Researcher: The target is the probable bacterial chemoreceptor glutamine deamidase CheD: MNRIVIGVADLKISSNIEDMLITYALGSCIAVAVYDPVVKVGGLLHFMLPDSKLDLNKAKAAPAMFADTGIPLLFKSCYRLGAKKRRMIVKVAGGASSTDNSNYFRVGQKNITALRKIFWKNNVLIDGEDTGGGHNRTVSLDIFSGKVVVKNSSGVWKEL

The starting binder is a nanobody, numbered sequentially rather than by an antibody scheme: EVQLVESGGGLVQAGGSLRLSCAASGRTSSIDIMGWFRQAPGKERTFVARINLKDGRTYYADSVKGRFTISRDNAKNTVYLQMNSLKPEDTAIYYCAAFEYTRSGLYTIYWGQGTQVTVSS

Predicted complex (target, then binder):
């Protein structure tokens, strides 16, 4: 098994059944895991911010940072390996609220809202979700099975 | 820097067979995957089959599974698509594709020029 780490504001695709895609330390950020079980193509995106208009230069350089640029790139990258929109299994996690800082930053909720709007506009069903709350998450996608596991900071884990 | 040369297309009766070939040349050491796509008139280019060059695993579109077989020549950078039990709906331009994995975790795709397959009823 090959562990492939996706960093913050990053996205990776795999079609190798020995791969596990994993991303750590999701606070207000969102992990989007997508998987086509017929062709065994999966991708994992770790985006930070809801809207590329917040920094257009950064969106051009690092499209995975924003929901509105990162999510399309994730899907298109899978399509290039034979994935089909209608077969894509979509699971999402993250979007925690910080209680350590100011209430002026509702980035977690803004990320969840942007995510849902993008999927609604594109007629994409979310097949599994673990969003909100107040704890950090780690998310993994196994390319062989399509299994998505979420582990929170309290040590509880579940399959989405 | 990767060149793909396709051959083997043509006209065939429904129920017949064709074998497509694709030879890759140039800087091929980073090519992980090769495959076939097709484009019917007025439609988008769609996935047909791919093969992972390291482990030999193959994947197929639902519409061709059981009828088409992708394979490779061990000593050559060549992949084949054996197309059996051909149907009129298989009529399309067939494109070879080679996938180069990059450090960004995404693939660069090289395309061949395409070869026409026409299946008459």
């Amino acid at each position: 098994m090959n562990r492939i780490v996706i960093g913050v504001a990053d996205l990776k695709i795999s079609s190798n059944i020995e791969d596990m895609l994993i991303t750590y330390a999701l606070g207000s950020c969102i992990a989007v895991a997508v998987y086509d079980p017929v062709v065994k193509v999966g991708g994992l995106l770790h985006f930070m911010l809801p809207d590329s208009k917040l920094d257009l230069n950064k969106a051009k350089a690092a499209p995975a940072m924003f929901a509105d640029t990162g999510i399309p790139l994730l899907f298109k990258s899978c399509y290039r390996l034979g994935a089909k929109k209608r077969r894509m299994i979509v699971k999402v996690a993250g979007g925690a609220s910080s209680t350590d800082n100011s209430n002026y930053f509702r980035v977690g909720q803004k990320n969840i809202t942007a995510l849902r709007k993008i999927f609604w506009k594109n007629n994409v069903l979310i097949d599994g979700e673990d969003t909100g709350g107040g704890h950090n998450r780690t998310v993994s996608l196994d390319i062989f099975s399509g299994k998505v596991v979420v582990k929170n900071s309290s040590g509880v884990w579940k399959e989405l | 820097e990767v060149q793909l040369v396709e051959s083997g297309g043509g006209l065939v009766q429904a129920g017949g067979s064709l074998r497509l070939s694709c030879a890759a040349s140039g800087r091929t050491s980073s090519i992980d995957i090769m495959g076939w796509f097709r484009q019917a008139p007025g439609k988008e280019r769609t996935f047909v089959a791919r093969i992972n060059l390291k482990d030999g695993r193959t994947y197929y579109a639902d519409s061709v599974k059981g009828r088409f077989t992708i394979s490779r020549d061990n000593a050559k950078n060549t992949v084949y698509l054996q197309m059996n039990s051909l149907k009129p709906e298989d009529t399309a331009i067939y494109y070879c594709a080679a996938f180069e994995y990059t450090r960004s975790g995404l693939y660069t795709i090289y395309w061949g020029q395409g070869t026409q397959v026409t299946v008459s009823s």

Where is the site?

Modeller: It spans the target's strand from D10 to S14, the loop from S15 to E18, a patch around V39 and K40, and helical residues including S77, R80, L81, R86 and R87. All structures and outcomes here come from a structure prediction model, not from measurement, so real binding may differ.

Researcher: Does S104L, in the binder's CDR3, improve predicted affinity?

Modeller: No, predicted affinity drops. Leucine replaces a small polar side chain with a larger, greasy one. Neither the starting design nor this variant has a reliable placement on the target, so the comparison is tentative and no contact explains it.

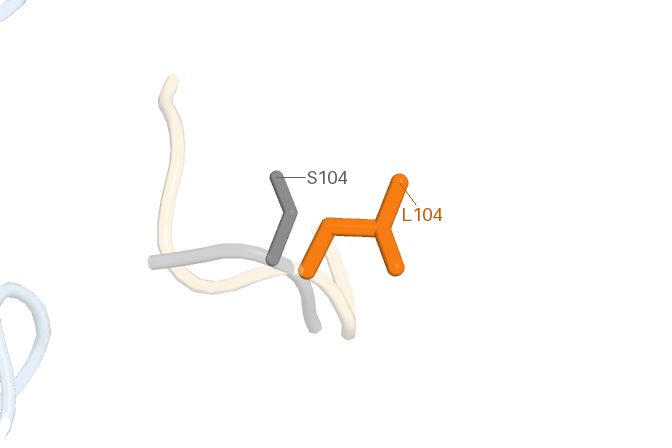
S104L, with the old binder laid onto the new pose and no target residue near enough to draw; close-ups show the old side chain in gray, the new in orange and target residues in blue. Each close-up shows one of several predicted models, with close polar atoms joined by dashes; the text follows the consensus of the predictions, so the two can differ.

Researcher: Does R50S, in CDR2, improve recognition of the target?

Modeller: No, predicted recognition worsens. Serine gives up arginine's positive charge and long reach, but the binding mode stays uncertain, so I can't name a lost partner.

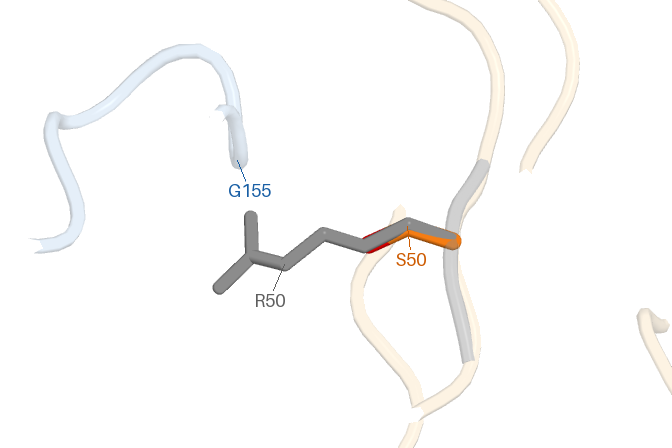
R50S near target G155, with the old binder laid onto the new pose.

Researcher: Does G105S, in CDR3, strengthen, weaken or preserve binding?

Modeller: It weakens it, by this prediction. Glycine allows backbone shapes that other residues find costly. Even serine might restrict the loop, though there is no dependable complex to check that against.

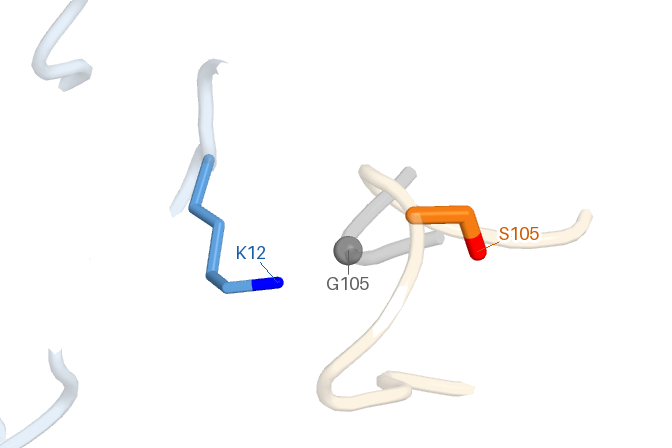
G105S beside target K12.

Researcher: Does R50V reduce the binder's affinity?

Modeller: Yes, modelled affinity seems to decrease. Valine is short, branched and nonpolar, so this CDR2 side chain can no longer donate hydrogen bonds. How the proteins meet remains unresolved.

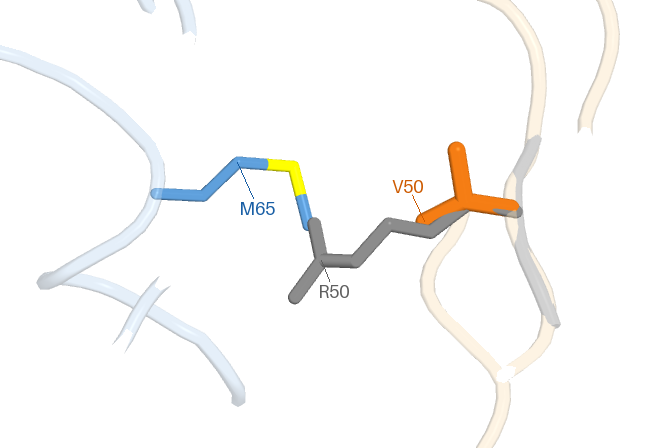
R50V near target M65, with the old binder laid onto the new pose.

Researcher: Does R57F, also in CDR2, leave binding intact?

Modeller: No, it is predicted to impair binding. A flexible, charged side chain becomes a rigid aromatic one, and neither version is placed well enough to show why that matters.

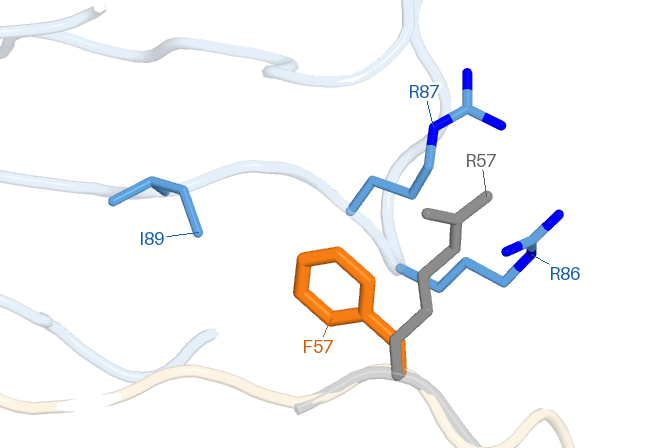
R57F near target R86, R87 and I89, with the old binder laid onto the new pose.

Researcher: Is the G105Y variant a better binder than the running best?

Modeller: No, it is expected to be poorer than the running best, which is still the starting design. Tyrosine adds considerable bulk to CDR3. Like serine, it may cost the loop some freedom, but the placement is too doubtful to tell.

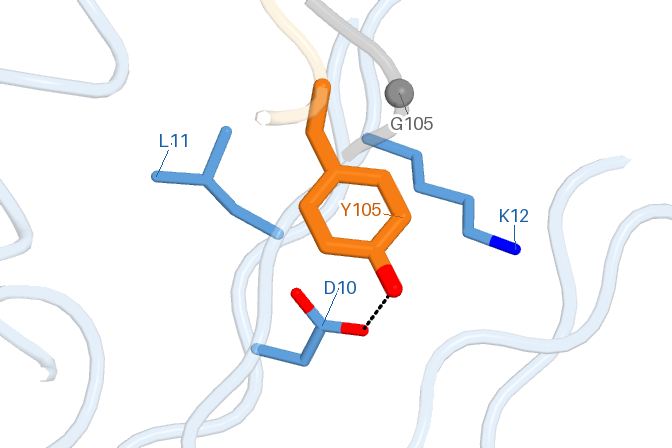
G105Y beside target D10, L11 and K12.

Researcher: Does Y59R, in CDR2, improve affinity?

Modeller: No, computed affinity drops. The change trades a flat packing surface for a mobile positive charge, and no trustworthy contacts emerge to account for the result.

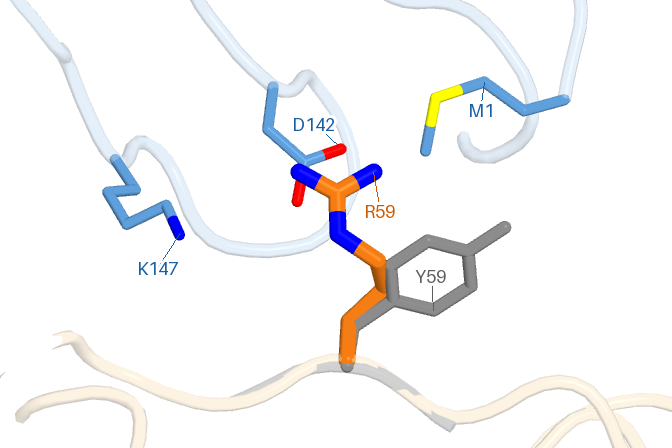
Y59R near target M1, D142 and K147, with the old binder laid onto the new pose.

Researcher: Does G105T give better recognition?

Modeller: No, recognition worsens in the model, again without a settled complex. Small, aromatic and branched replacements all fare worse here, which suggests that the absence of a side chain is useful.

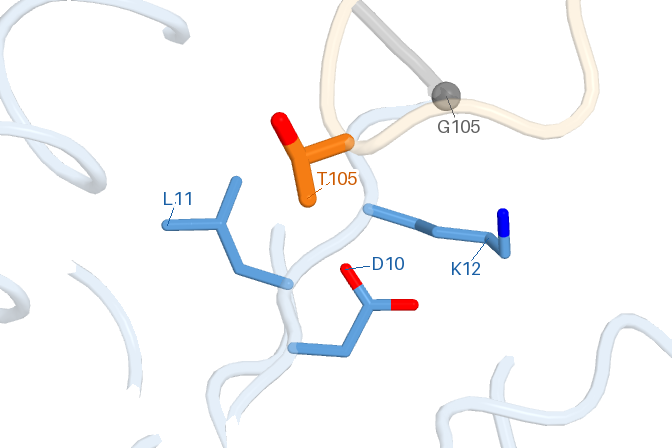
G105T beside target D10, L11 and K12.

Researcher: What is your estimate for R50K: stronger, weaker or preserved binding?

Modeller: Weaker, by this estimate. Lysine keeps the positive charge, so charge alone seems insufficient. Arginine's broad, hydrogen-bonding tip may be what lysine, serine and valine all lack, though none of them yields a convincing interface to judge from.

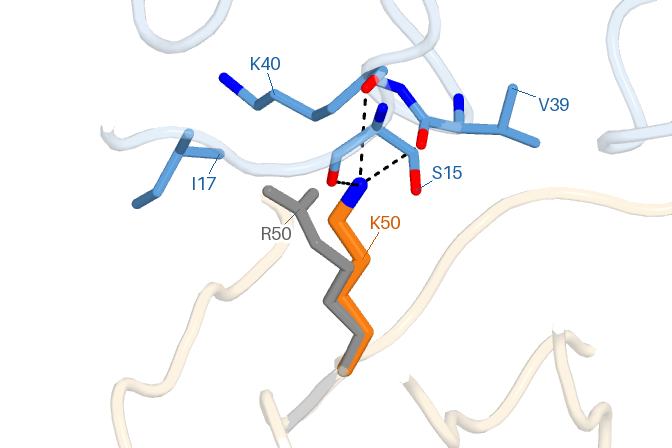
R50K near target S15, I17, V39 and K40, with the old binder laid onto the new pose.

Researcher: Does L106Q, in CDR3, reduce affinity?

Modeller: Yes, it appears to in the prediction. Glutamine puts a polar amide in place of a hydrophobic tip. That could cost nonpolar packing, but the binder's position is uncertain before and after.

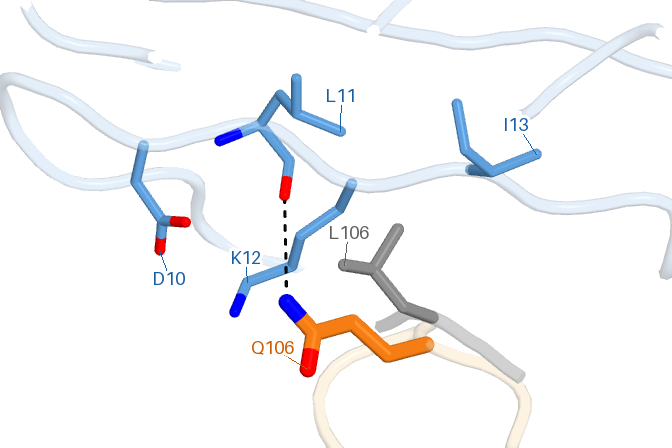
L106Q near target D10, L11, K12 and I13, with the old binder laid onto the new pose.

Researcher: Does binding survive Y107N intact?

Modeller: No, modelled binding is impaired. Asparagine can still form hydrogen bonds from this CDR3 position, but it lacks tyrosine's ring and reach. No reliable contacts show which loss counts.

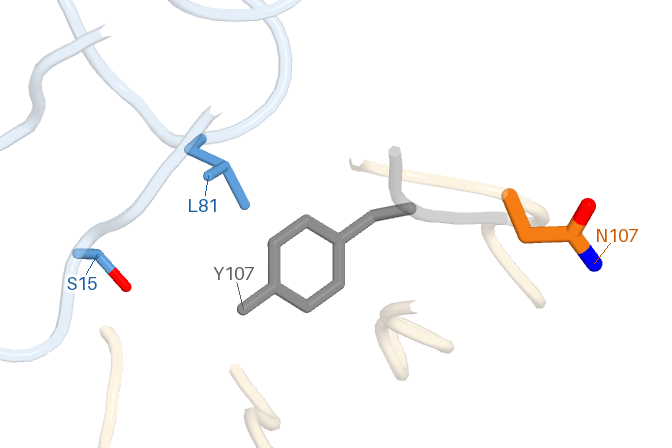
Y107N near target S15 and L81.

Researcher: Does the Y59D variant bind better than the running best?

Modeller: No, it is a poorer binder as predicted, with its orientation still in doubt. Both a positive and a negative replacement do worse here, so losing the ring may matter more than the sign of the charge.

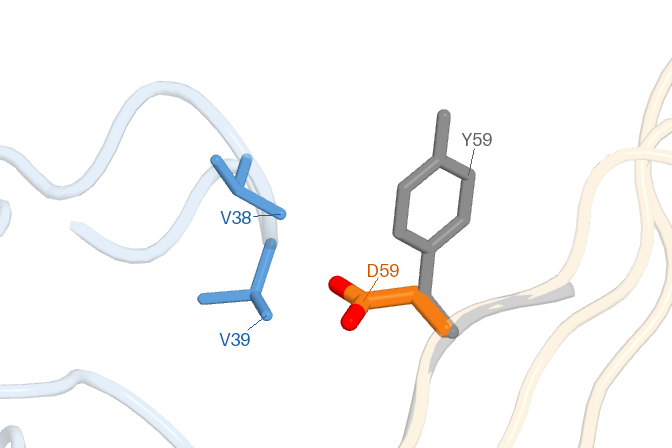
Y59D near target V38 and V39, with the old binder laid onto the new pose.

Researcher: Does R57Y raise affinity?

Modeller: No, expected affinity falls. Tyrosine, like phenylalanine, removes the charge and flexibility at this CDR2 position. With no credible binding mode, I can't separate those effects.

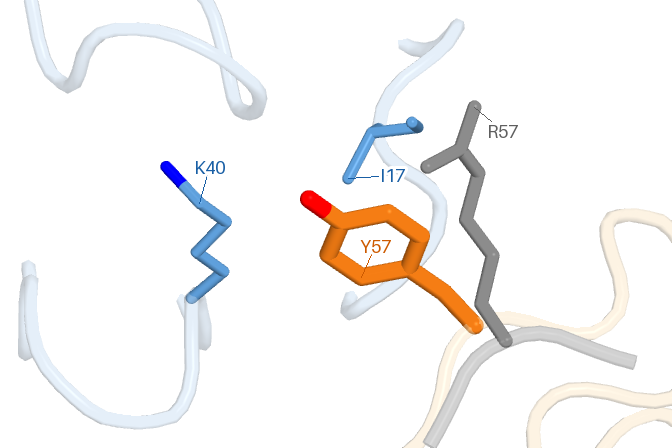
R57Y near target I17 and K40.

Researcher: Does Y101F, in CDR3, improve recognition?

Modeller: Yes, predicted recognition improves. The model now places the binder with confidence, and its F101 rests against target L81. The change removes only a hydroxyl, plausibly making the ring a better neighbour for leucine, though Y101 has no dependable contacts for comparison. Y101F carries forward as the running best.

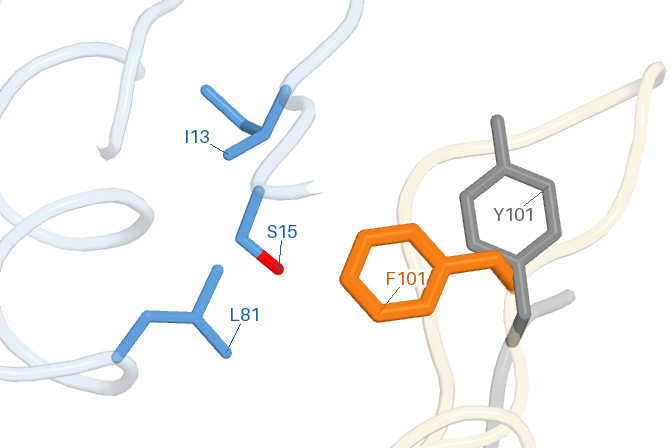
Y101F near target I13, S15 and L81.

Researcher: Does adding Y107P strengthen, weaken or preserve binding?

Modeller: It weakens it greatly, by this prediction. In the running best, binder Y107 hydrogen-bonds to the backbone of target S77 and lies against S77, R80 and L81. With proline, the complex is no longer reliably placed. Proline constrains CDR3 and, like asparagine, lacks the long aromatic side chain that probably anchors the loop on this helix.

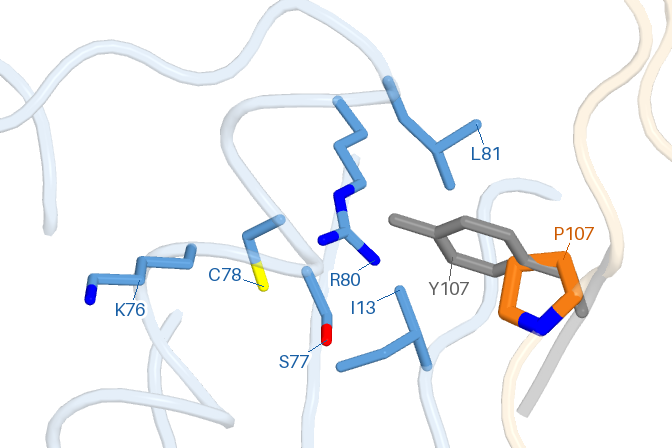
Y107P near target I13, S77, R80 and L81.

Researcher: Does N52E, in CDR2, lower affinity?

Modeller: No, predicted affinity rises by a large margin. Binder N52 only grazes target S15 and N16, whereas E52 hydrogen-bonds to S15 and sits against it. Glutamate's extra length probably brings a good acceptor within reach. Elsewhere, binder S104 gains a backbone hydrogen bond to target K12 and binder F101 loses its contact with L81, so the benefit may include a wider adjustment of the interface. The running best becomes Y101F+N52E.

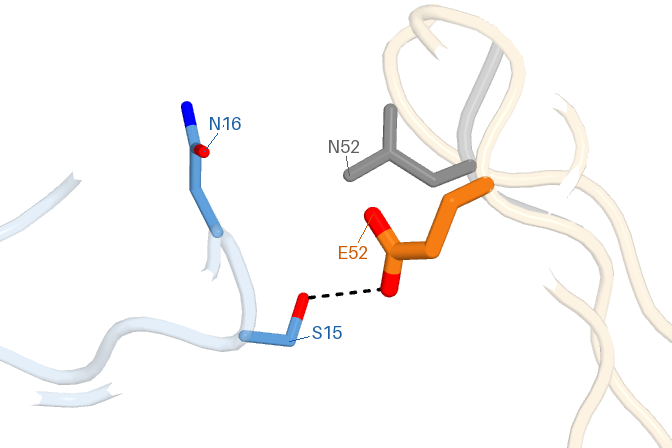
N52E beside target S15 and N16.

Researcher: Does F99I, in CDR3, leave binding intact?

Modeller: No, computed binding is severely impaired. Binder F99 presses against target R80 and L81, and with isoleucine the model loses a clear binding mode. Being hydrophobic is apparently not enough: a broad, flat ring may cover those side chains in a way a shorter, branched one cannot.

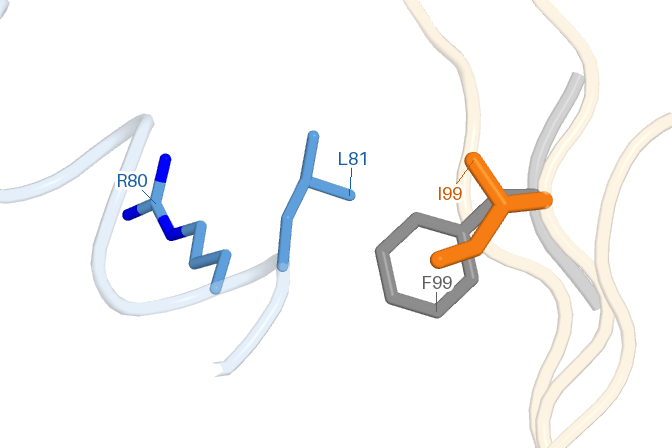
F99I near target R80 and L81.

Researcher: Is the Y59W variant a better binder than the running best?

Modeller: No, it is predicted to be far poorer. Binder Y59 nestles against target V39 and K40, and tryptophan leaves the whole placement uncertain. It keeps aromatic character but is larger and lacks the hydroxyl. Taken with arginine and aspartate, this suggests that tyrosine's particular size and shape suit the patch.

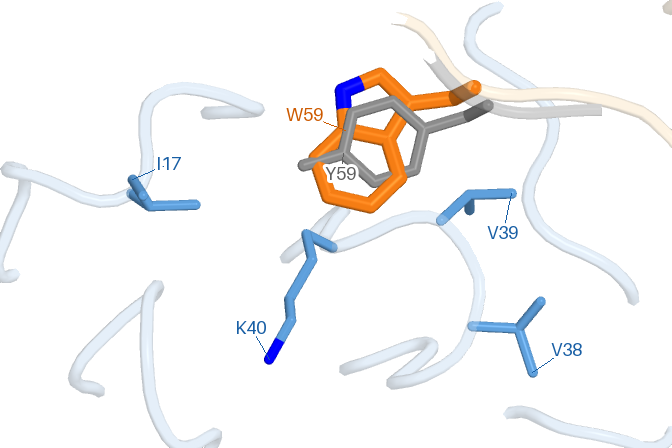
Y59W near target I17, V38, V39 and K40.

Researcher: Which design comes out best overall?

Modeller: Y101F+N52E, which has a confidently modelled interface and is predicted to bind far better than the start: EVQLVESGGGLVQAGGSLRLSCAASGRTSSIDIMGWFRQAPGKERTFVARIELKDGRTYYADSVKGRFTISRDNAKNTVYLQMNSLKPEDTAIYYCAAFEFTRSGLYTIYWGQGTQVTVSS

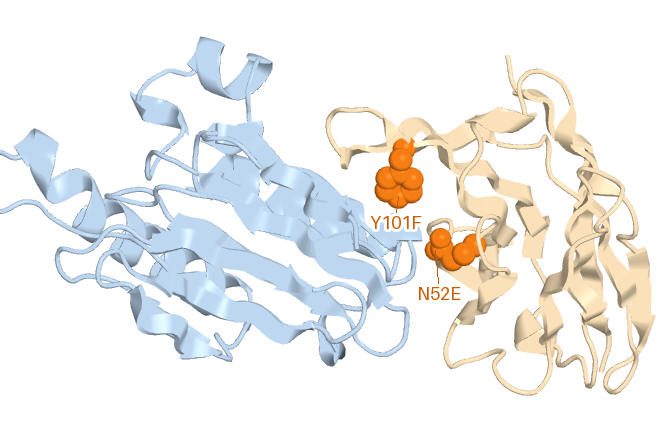
The whole final complex, with the target pale blue, the binder pale orange and the side chains changed by Y101F+N52E as orange spheres.

Researcher: What does this target want from a binder?

Modeller: The predictions favor aromatic and hydrophobic cover around target R80 and L81. Binder F99 and Y107 contact both, and Y107 also reaches target I13 and hydrogen-bonds to the S77 backbone. Binder I109 and framework F37 add packing against R80, while framework F47 meets L81 and G82. Phenylalanine is preferred to tyrosine at binder position 101, although its L81 contact does not persist.

Along the target's strand, the model favors backbone pairing. Binder S104 hydrogen-bonds through its backbone to K12, G105 pairs with the backbone of I13, and L106 supplies a nonpolar contact with L11.

In CDR2, it favors polar side chains with reach. Binder E52 bonds to target S15, and R50 to the backbones of V39 and L81. Binder R57 lies along target I17, and Y59 covers V39 and K40. Salt bridges join binder K54 to target E18 and framework D62 to target R86 and R87, though no variant tests them.

The clearest things to avoid, by these predictions, are isoleucine at binder position 99, proline at 107 and tryptophan at 59. More tentatively, since those variants never have a reliable placement, avoid replacing R50, adding a side chain at 105, or using aromatics at 57, charges at 59, leucine at 104, glutamine at 106 or asparagine at 107.